# Mutating a nanobody at its interface with a UPF0250 protein

The target was the UPF0250 protein SAMN02949497_4546 from Gammaproteobacteria.

Target sequence: MSHASPLQFPCEFPIKAFGLDNGGFTQLVAEIARRHAPGLDDEAVTSRPSKGGKYLSVTLLIQAENQAQLDAIYRDLSACAEVVMAL

Starting nanobody, numbered sequentially along the chain: QWQLVESGGGLVQAGGSLRLSCTASGFTISSYITAWYRQTAGNEREWVAFINPYGTTNYAKSVKGRFTISRDNAKNTVYLQMNSLKPEDTAVYYCATRDSESDEIDAFKYWGQGTPVTVSS

In silico complex, binder last:
């Protein structure tokens, strides 16, 4: 349903990205999101170890203005080789 | 008891279409991330698409533009509309759910039995 959204904007929307812990993954994910959500606070970006520390789970709490913004973030995350999965 | 049941698989000619269904019982499917995976013999399951509780979707590059995931909350069912099918799409298709808030990459814990899809040339 890429062209349909049940969301009521503006809203707080969590995006979760997974990748190998290479020391820069959190910053990479946050930078990608800020291309489309430049007001993303550092406090809205959290990371946790996943699968015993092999992966890093980065959660982006986006103050989303519209569906096109979210779609753009997911598109850029999906294009990023270091991002194993974005949910 | 929580269950996911896939249906809608079958034999189809290349260029054809199929719609797969994933119906949940025992829980509300819209409260979870639902994904479709597919598997060929001797290989690991390959992610195909997801839909989250907010209705946001994403697709693997190999299916983007051809497959559409959607949800009918009244029927507690997630669909995968597969258009422009290719022989490479031949696989057993599985739906699975995970908690949207989990930080575990492998948190897909509830899986259906799978529905086989064969695309003939």
């Amino acid at each position: 349903m890429s062209h349909a959204s049940p969301l009521q904007f503006p809203c707080e929307f969590p995006i979760k990205a997974f990748g190998l812990d290479n020391g820069g993954f959190t910053q990479l994910v946050a930078e990608i999101a800020r291309r489309h959500a430049p007001g993303l606070d550092d406090e809205a970006v959290t990371s946790r170890p996943s699968k015993g520390g092999k992966y890093l789970s980065v959660t982006l709490l986006i103050q989303a203005e519209n569906q096109a913004q979210l779609d753009a973030i997911y598109r850029d995350l999906s294009a990023c080789a270091e991002v194993v999965m974005a949910l | 008891q929580w269950q996911l049941v896939e249906s809608g698989g079958g034999l189809v000619q290349a260029g054809g279409s199929l719609r797969l269904s994933c119906t949940a019982s025992g829980f509300t499917i819209s409260s979870y991330i639902t994904a479709w995976y597919r598997q060929t013999a001797g290989n690991e399951r390959e992610w195909v698409a997801f839909i989250n509780p907010y209705g946001t979707t994403n697709y693997a590059k190999s299916v983007k533009g051809r497959f559409t995931i959607s949800r009918d909350n009244a029927k507690n069912t997630v669909y995968l509309q597969m258009n422009s099918l290719k022989p490479e799409d031949t696989a057993v298709y599985y739906c699975a759910t995970r908690d949207s808030e989990s930080d575990e990459i492998d948190a897909f814990k509830y899986w259906g039995q799978g529905t086989p899809v064969t695309v003939s040339s």

Every structure and binding outcome here was computed, and none was measured.

## CDR2 and the target's helical face

The first mutant carried T56Y in CDR2, where threonine had rested against target F13 and Y74. It was predicted to stabilize the complex and became the working design. Tyrosine kept both contacts, reached target L7, Q67 and L70, and hydrogen-bonded to the side chain and backbone of D71. Its ring probably filled a largely nonpolar patch that threonine could not span.

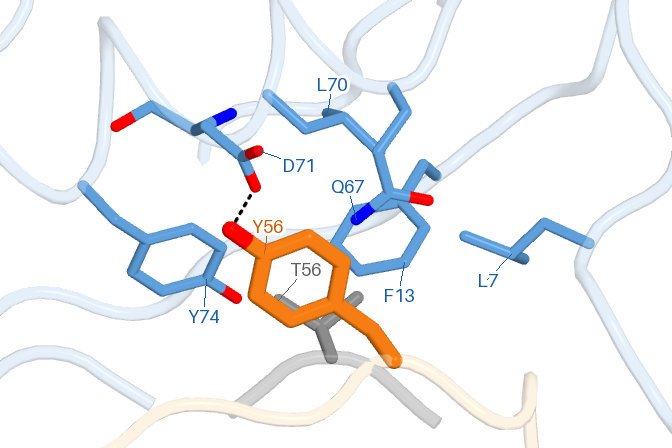
T56Y among target L7, F13, Q67, L70, D71 and Y74, with the old side chain gray, the new one orange and target residues blue. Throughout, dashed lines are the polar contacts of just the one model drawn; the description keeps to bonds found in a majority of the models.

Y56D replaced that tyrosine, which stretched from target L7 and F13 to the helix bearing D71. The predicted effect was strongly negative. Aspartate touched only target F13 and hydrogen-bonded to Q67. A short, charged side chain likely suited neither the nonpolar patch nor the nearby acidic D71.

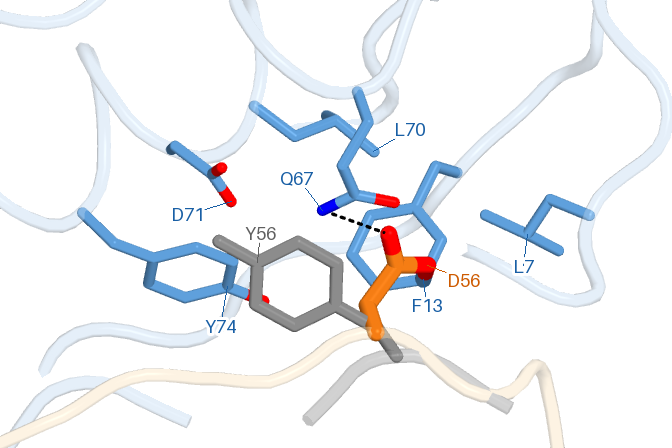
Y56D beside target L7, F13, Q67, L70, D71 and Y74.

F50P changed a CDR2 phenylalanine that lay against target Y74 and L87. It was predicted to be neutral and was not kept. Proline met target M85 and L87 in a shifted pose, where binder W47 reached target V84 and M85 but binder Y56 left target L7 and F13. Gains and losses may have cancelled.

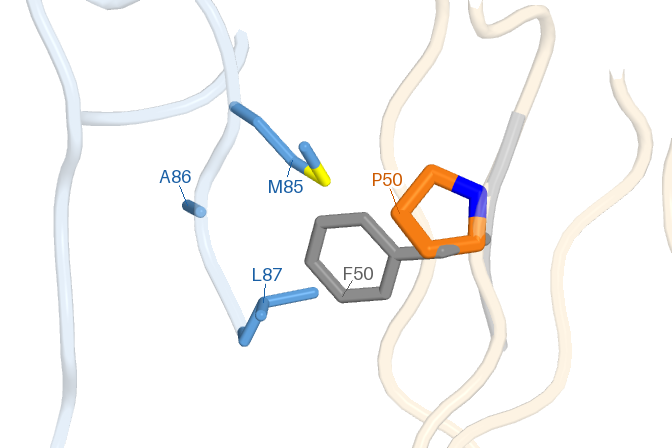
F50P near target M85, A86 and L87, with the old binder laid onto the new pose.

Y56M put a flexible chain in place of the tyrosine that covered the target's F13 patch and bonded to D71. This mutant was expected to be a weaker binder. Methionine retained target F13, L70 and Y74 but lost L7, Q67 and D71, suggesting that nonpolar character alone did only part of tyrosine's job.

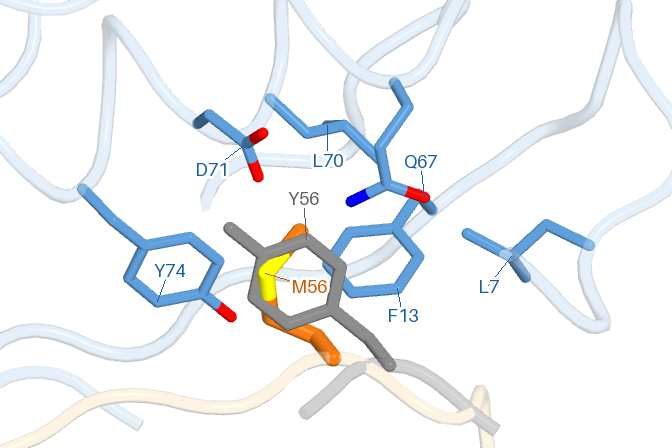
Y56M among target L7, F13, Q67, L70, D71 and Y74.

## CDR3 and the target's strands

D103N altered a CDR3 aspartate that formed a salt bridge with target K16, contacted R48, and hydrogen-bonded to S57 and, through backbone, to S50. Predicted affinity was essentially unchanged, and aspartate stayed. Asparagine still touched target R48 and hydrogen-bonded to K16 and S57, so a neutral group of the same shape apparently sufficed.

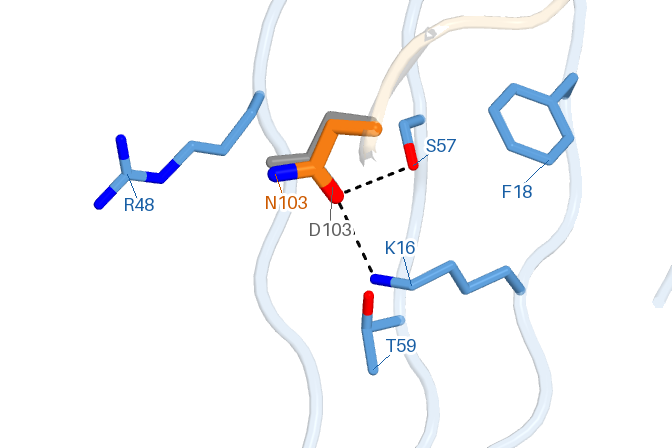
D103N with target K16, F18, R48, S57 and T59.

I105W enlarged a CDR3 residue nestled against target F18, Y55 and V84. It was predicted to destabilize the complex. Tryptophan kept those partners and added M85, but binder D103 lost its backbone hydrogen bond to target S50. The bulky ring may have nudged the loop away from the strand.

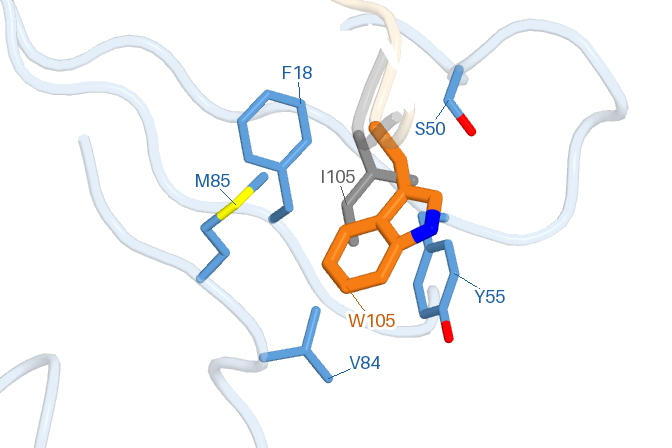
I105W among target F18, S50, Y55, V84 and M85.

## Around the target's N-terminal segment

Y54I replaced a CDR2 tyrosine lying on target F13 and P14. It was expected to enhance affinity and joined T56Y in the working design. Isoleucine contacted target L7 and F13, while binder I105 gained contact with target K51. A compact, branched side chain perhaps fitted this nonpolar corner more closely.

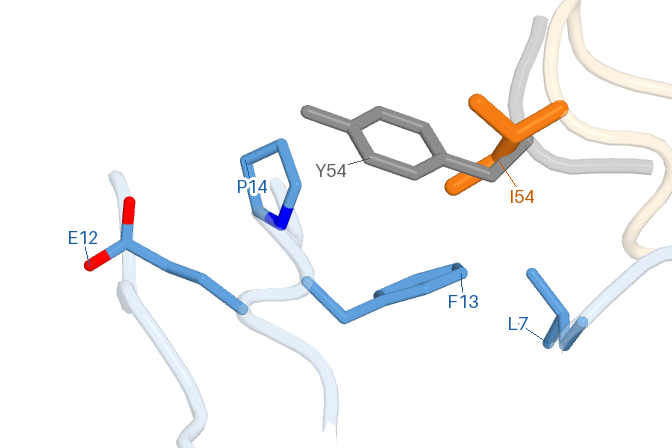
Y54I beside target L7, E12, F13 and P14.

S31T changed a CDR1 serine that had no lasting contact with the target. The mutation was predicted to be neutral and was set aside. Threonine found no steady partner either, which probably left its extra methyl group with nothing to do.

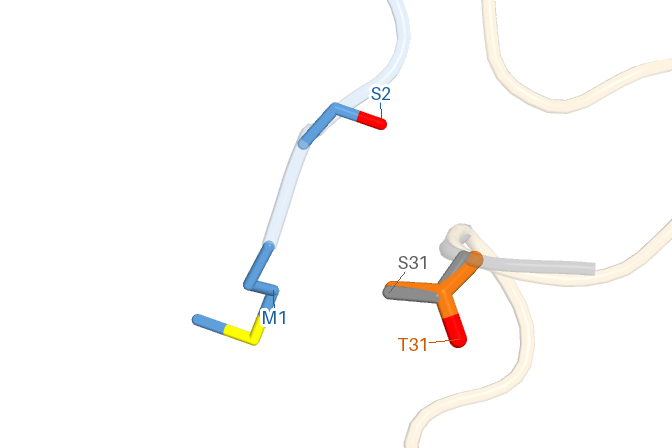
S31T near target M1 and S2.

## The acidic stretch of CDR3

E101S removed a glutamate that only grazed target K16. No real change in affinity was expected, and the working design stood. Serine grazed the same lysine, suggesting that the charge had contributed little.

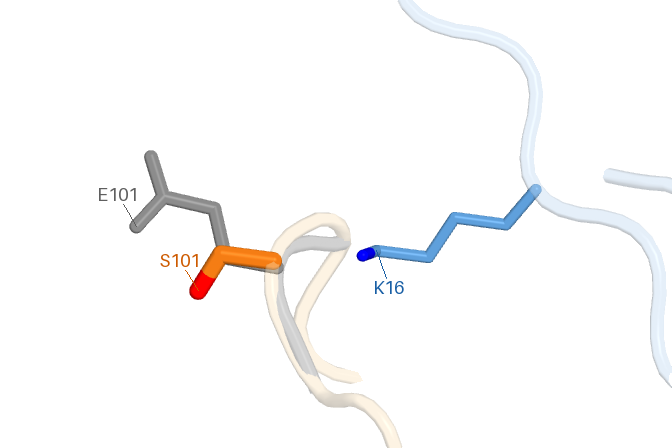
E101S near target K16.

E104T replaced a glutamate hydrogen-bonded to the backbone of target K51. It was predicted to be highly deleterious. Threonine leaned on K51 without making that bond, and binder I105 lost its own contact with the lysine. Glutamate's reach probably helped fasten this part of the loop.

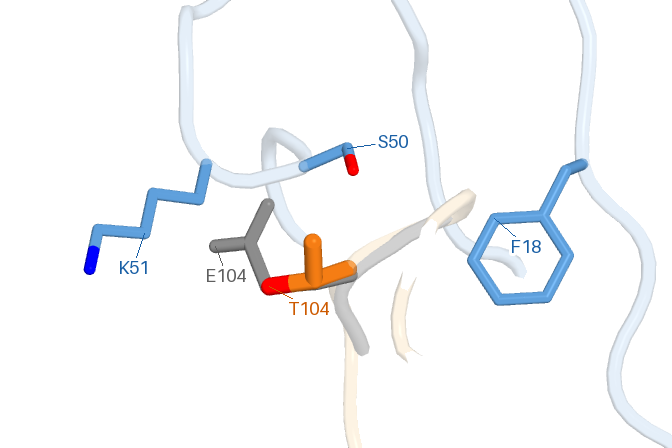
E104T with target F18, S50 and K51.

D103Q revisited the aspartate that engaged target K16, R48, S50 and S57. The mutant was expected to be a much weaker binder. Glutamine kept only R48, and binder I105 also lost its backbone hydrogen bond to target S50. Since asparagine had been tolerated, the likely cause was the extra methylene rather than the missing charge.

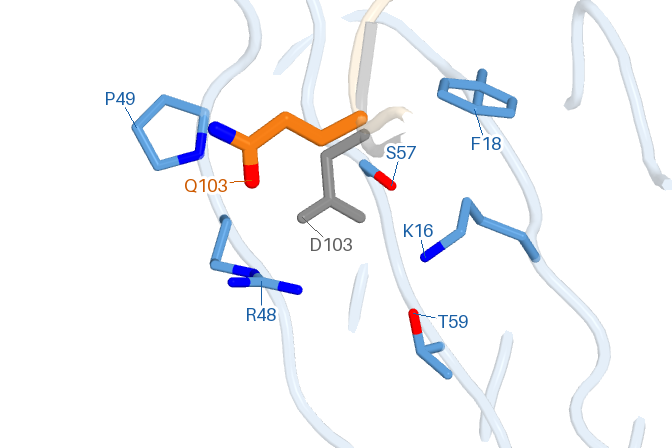
D103Q among target K16, F18, R48, P49, S57 and T59.

## The target's C-terminal strand

The next mutant combined F50R, P53R and S100G. Binder F50 had contacted target Y74 and L87, binder P53 had no stable partner, and binder S100 had brushed target K16. The set was predicted to be beneficial, and all three entered the working design.

Binder R50 lay against target M85, while R53 and G100 made only glancing contacts. Binder N52 gained target L87, and binder I54 spread onto target L70 and Y74 as binder Y56 withdrew from target F13, Q67 and L70. This rearrangement of CDR2 may explain the gain, but no single mutation could be credited.

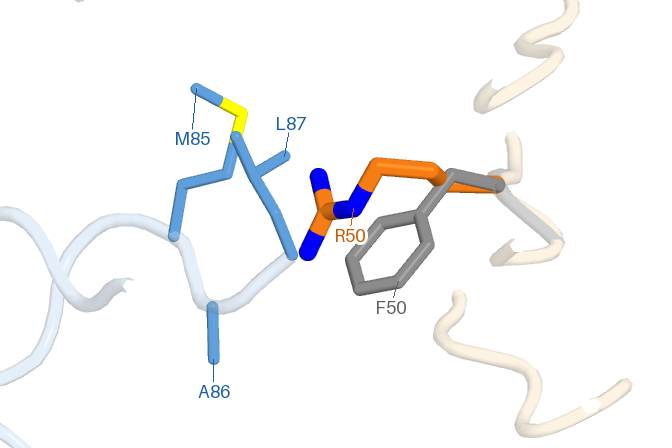
F50R near target M85, A86 and L87, with the old binder laid onto the new pose.

I33W enlarged the CDR1 isoleucine resting on target L87. It was predicted to destabilize the complex greatly. Tryptophan touched both target M85 and L87, but binder N52 lost L87 and binder D106 lost its salt bridge with target K51. The ring probably crowded the strand and disturbed the fit as far away as CDR3.

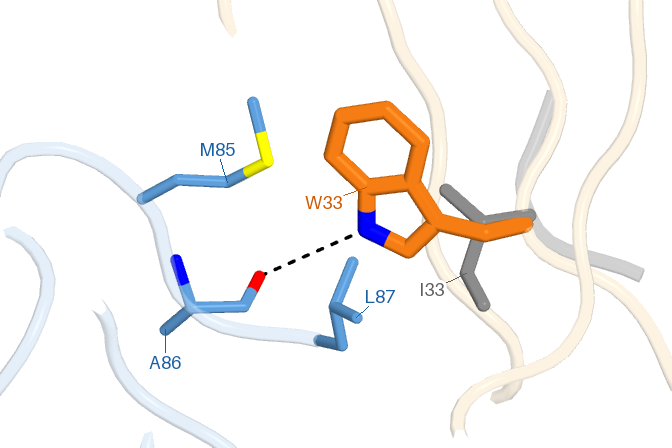
I33W beside target M85, A86 and L87.

## Across CDR2 and CDR3

I54N, Y56F and D106T came together. Binder I54 had covered target L7, F13, L70 and Y74, binder Y56 had lain against target Y74 and R75, and binder D106 had paired with target K51. The predicted effect was strongly negative. No reliable pose emerged, so contacts could not explain it, though a polar residue in the nonpolar patch and the loss of a charge pair were plausible causes.

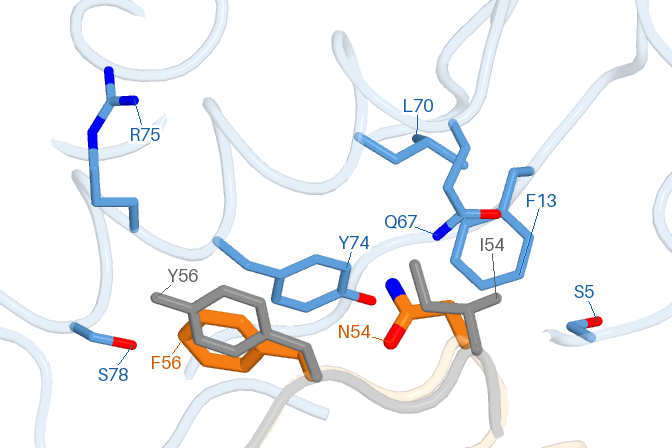
Y56F and I54N near target F13, L70, Y74 and R75, with the mutant laid onto the earlier design's pose.

Another mutant carried Y56N, E101T and E104N, replacing the tyrosine on target Y74 and R75, the glutamate skimming target K16 and the glutamate bonded to target K51. It was expected to reduce affinity. N56 kept only target Y74, T101 still skimmed target K16, and N104 lost the backbone bond. Given the neutral E101S result, positions 56 and 104 were the likelier causes.

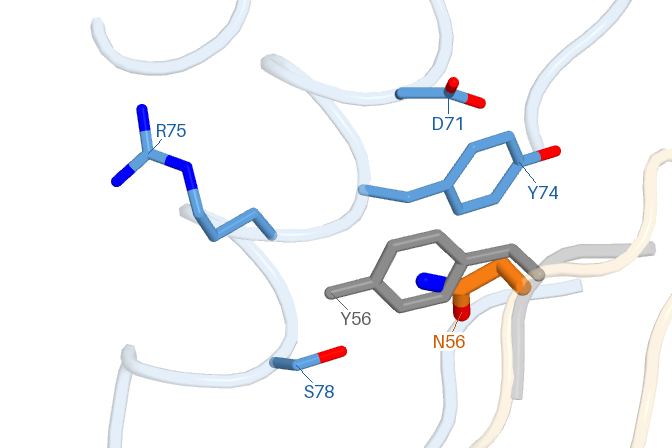
Y56N with target D71, Y74, R75 and S78.

I54Y, Y56T and A107G restored two starting residues and trimmed an alanine with no steady target contact. The outgoing isoleucine had spanned target L7, F13, L70 and Y74, and the tyrosine Y74 and R75. This mutant was expected to be a far weaker binder. Y54 touched target L7, F13 and P14 but missed the helix, and T56 reached only target Y74. Thinner coverage of the helix may have been responsible, although added flexibility from glycine could not be excluded.

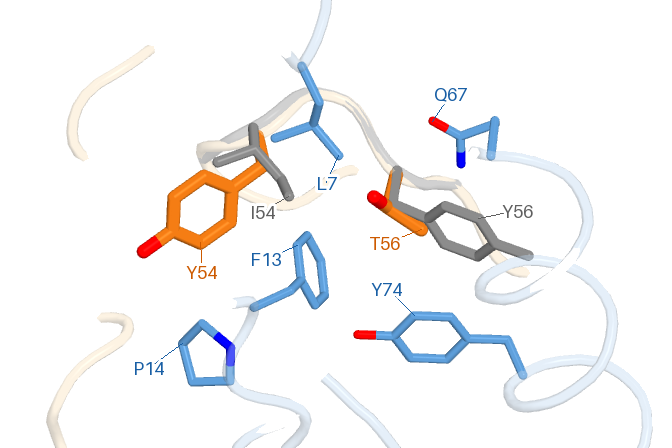
I54Y and Y56T near target L7, F13, P14, Q67 and Y74, with the old binder laid onto the new pose.

S102L changed a CDR3 serine in faint contact with target K16 and F18. It was predicted to be deleterious. Leucine touched them no more firmly, and despite some new contacts elsewhere, binder I105 and D106 let go of target K51 and binder N52 left target L87. The larger side chain may have reshaped the loop without finding a place of its own.

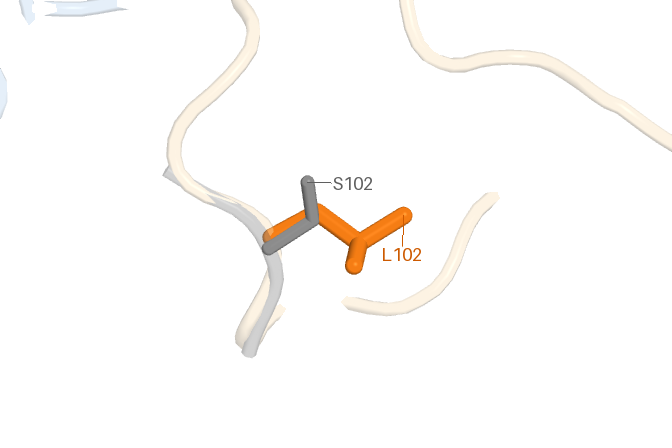
S102L, with no target residue close enough to be drawn.

## The whole interface

The best design carried F50R, P53R, Y54I, T56Y and S100G, and was expected to be a much stronger binder than the starting nanobody, with a confidently modelled interface.

Final sequence: QWQLVESGGGLVQAGGSLRLSCTASGFTISSYITAWYRQTAGNEREWVARINRIGYTNYAKSVKGRFTISRDNAKNTVYLQMNSLKPEDTAVYYCATRDGESDEIDAFKYWGQGTPVTVSS

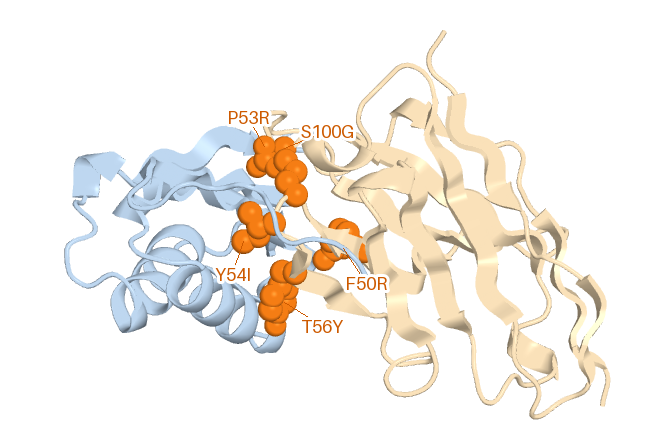
The final complex, with the target pale blue, the binder pale orange and side chains that differ from the start as orange spheres.

In CDR2, the predictions favored nonpolar coverage of target L7, F13, L70 and Y74, with a branched isoleucine at binder position 54 and a tyrosine at 56. Every mutant that gave up that tyrosine fared worse. Along the target's C-terminal strand, they favored isoleucine over tryptophan at binder position 33, with binder N52 and R98 also resting on target L87. Binder R50 met target M85, but was supported only in combination with R53 and G100.

In CDR3, they favored a short hydrogen-bonding residue, aspartate or asparagine, at 103 for target K16 and S57, glutamate at 104 for the backbone of target K51, and isoleucine at 105 against target F18, Y55 and V84. Binder D106 added a salt bridge to target K51, though it was never mutated alone. The changes tried singly at binder positions 31 and 101 mattered little. The predictions argued against shortening 104, lengthening 103, or adding bulk at 33, 102 or 105, where new contacts came at the expense of existing hydrogen bonds or salt bridges.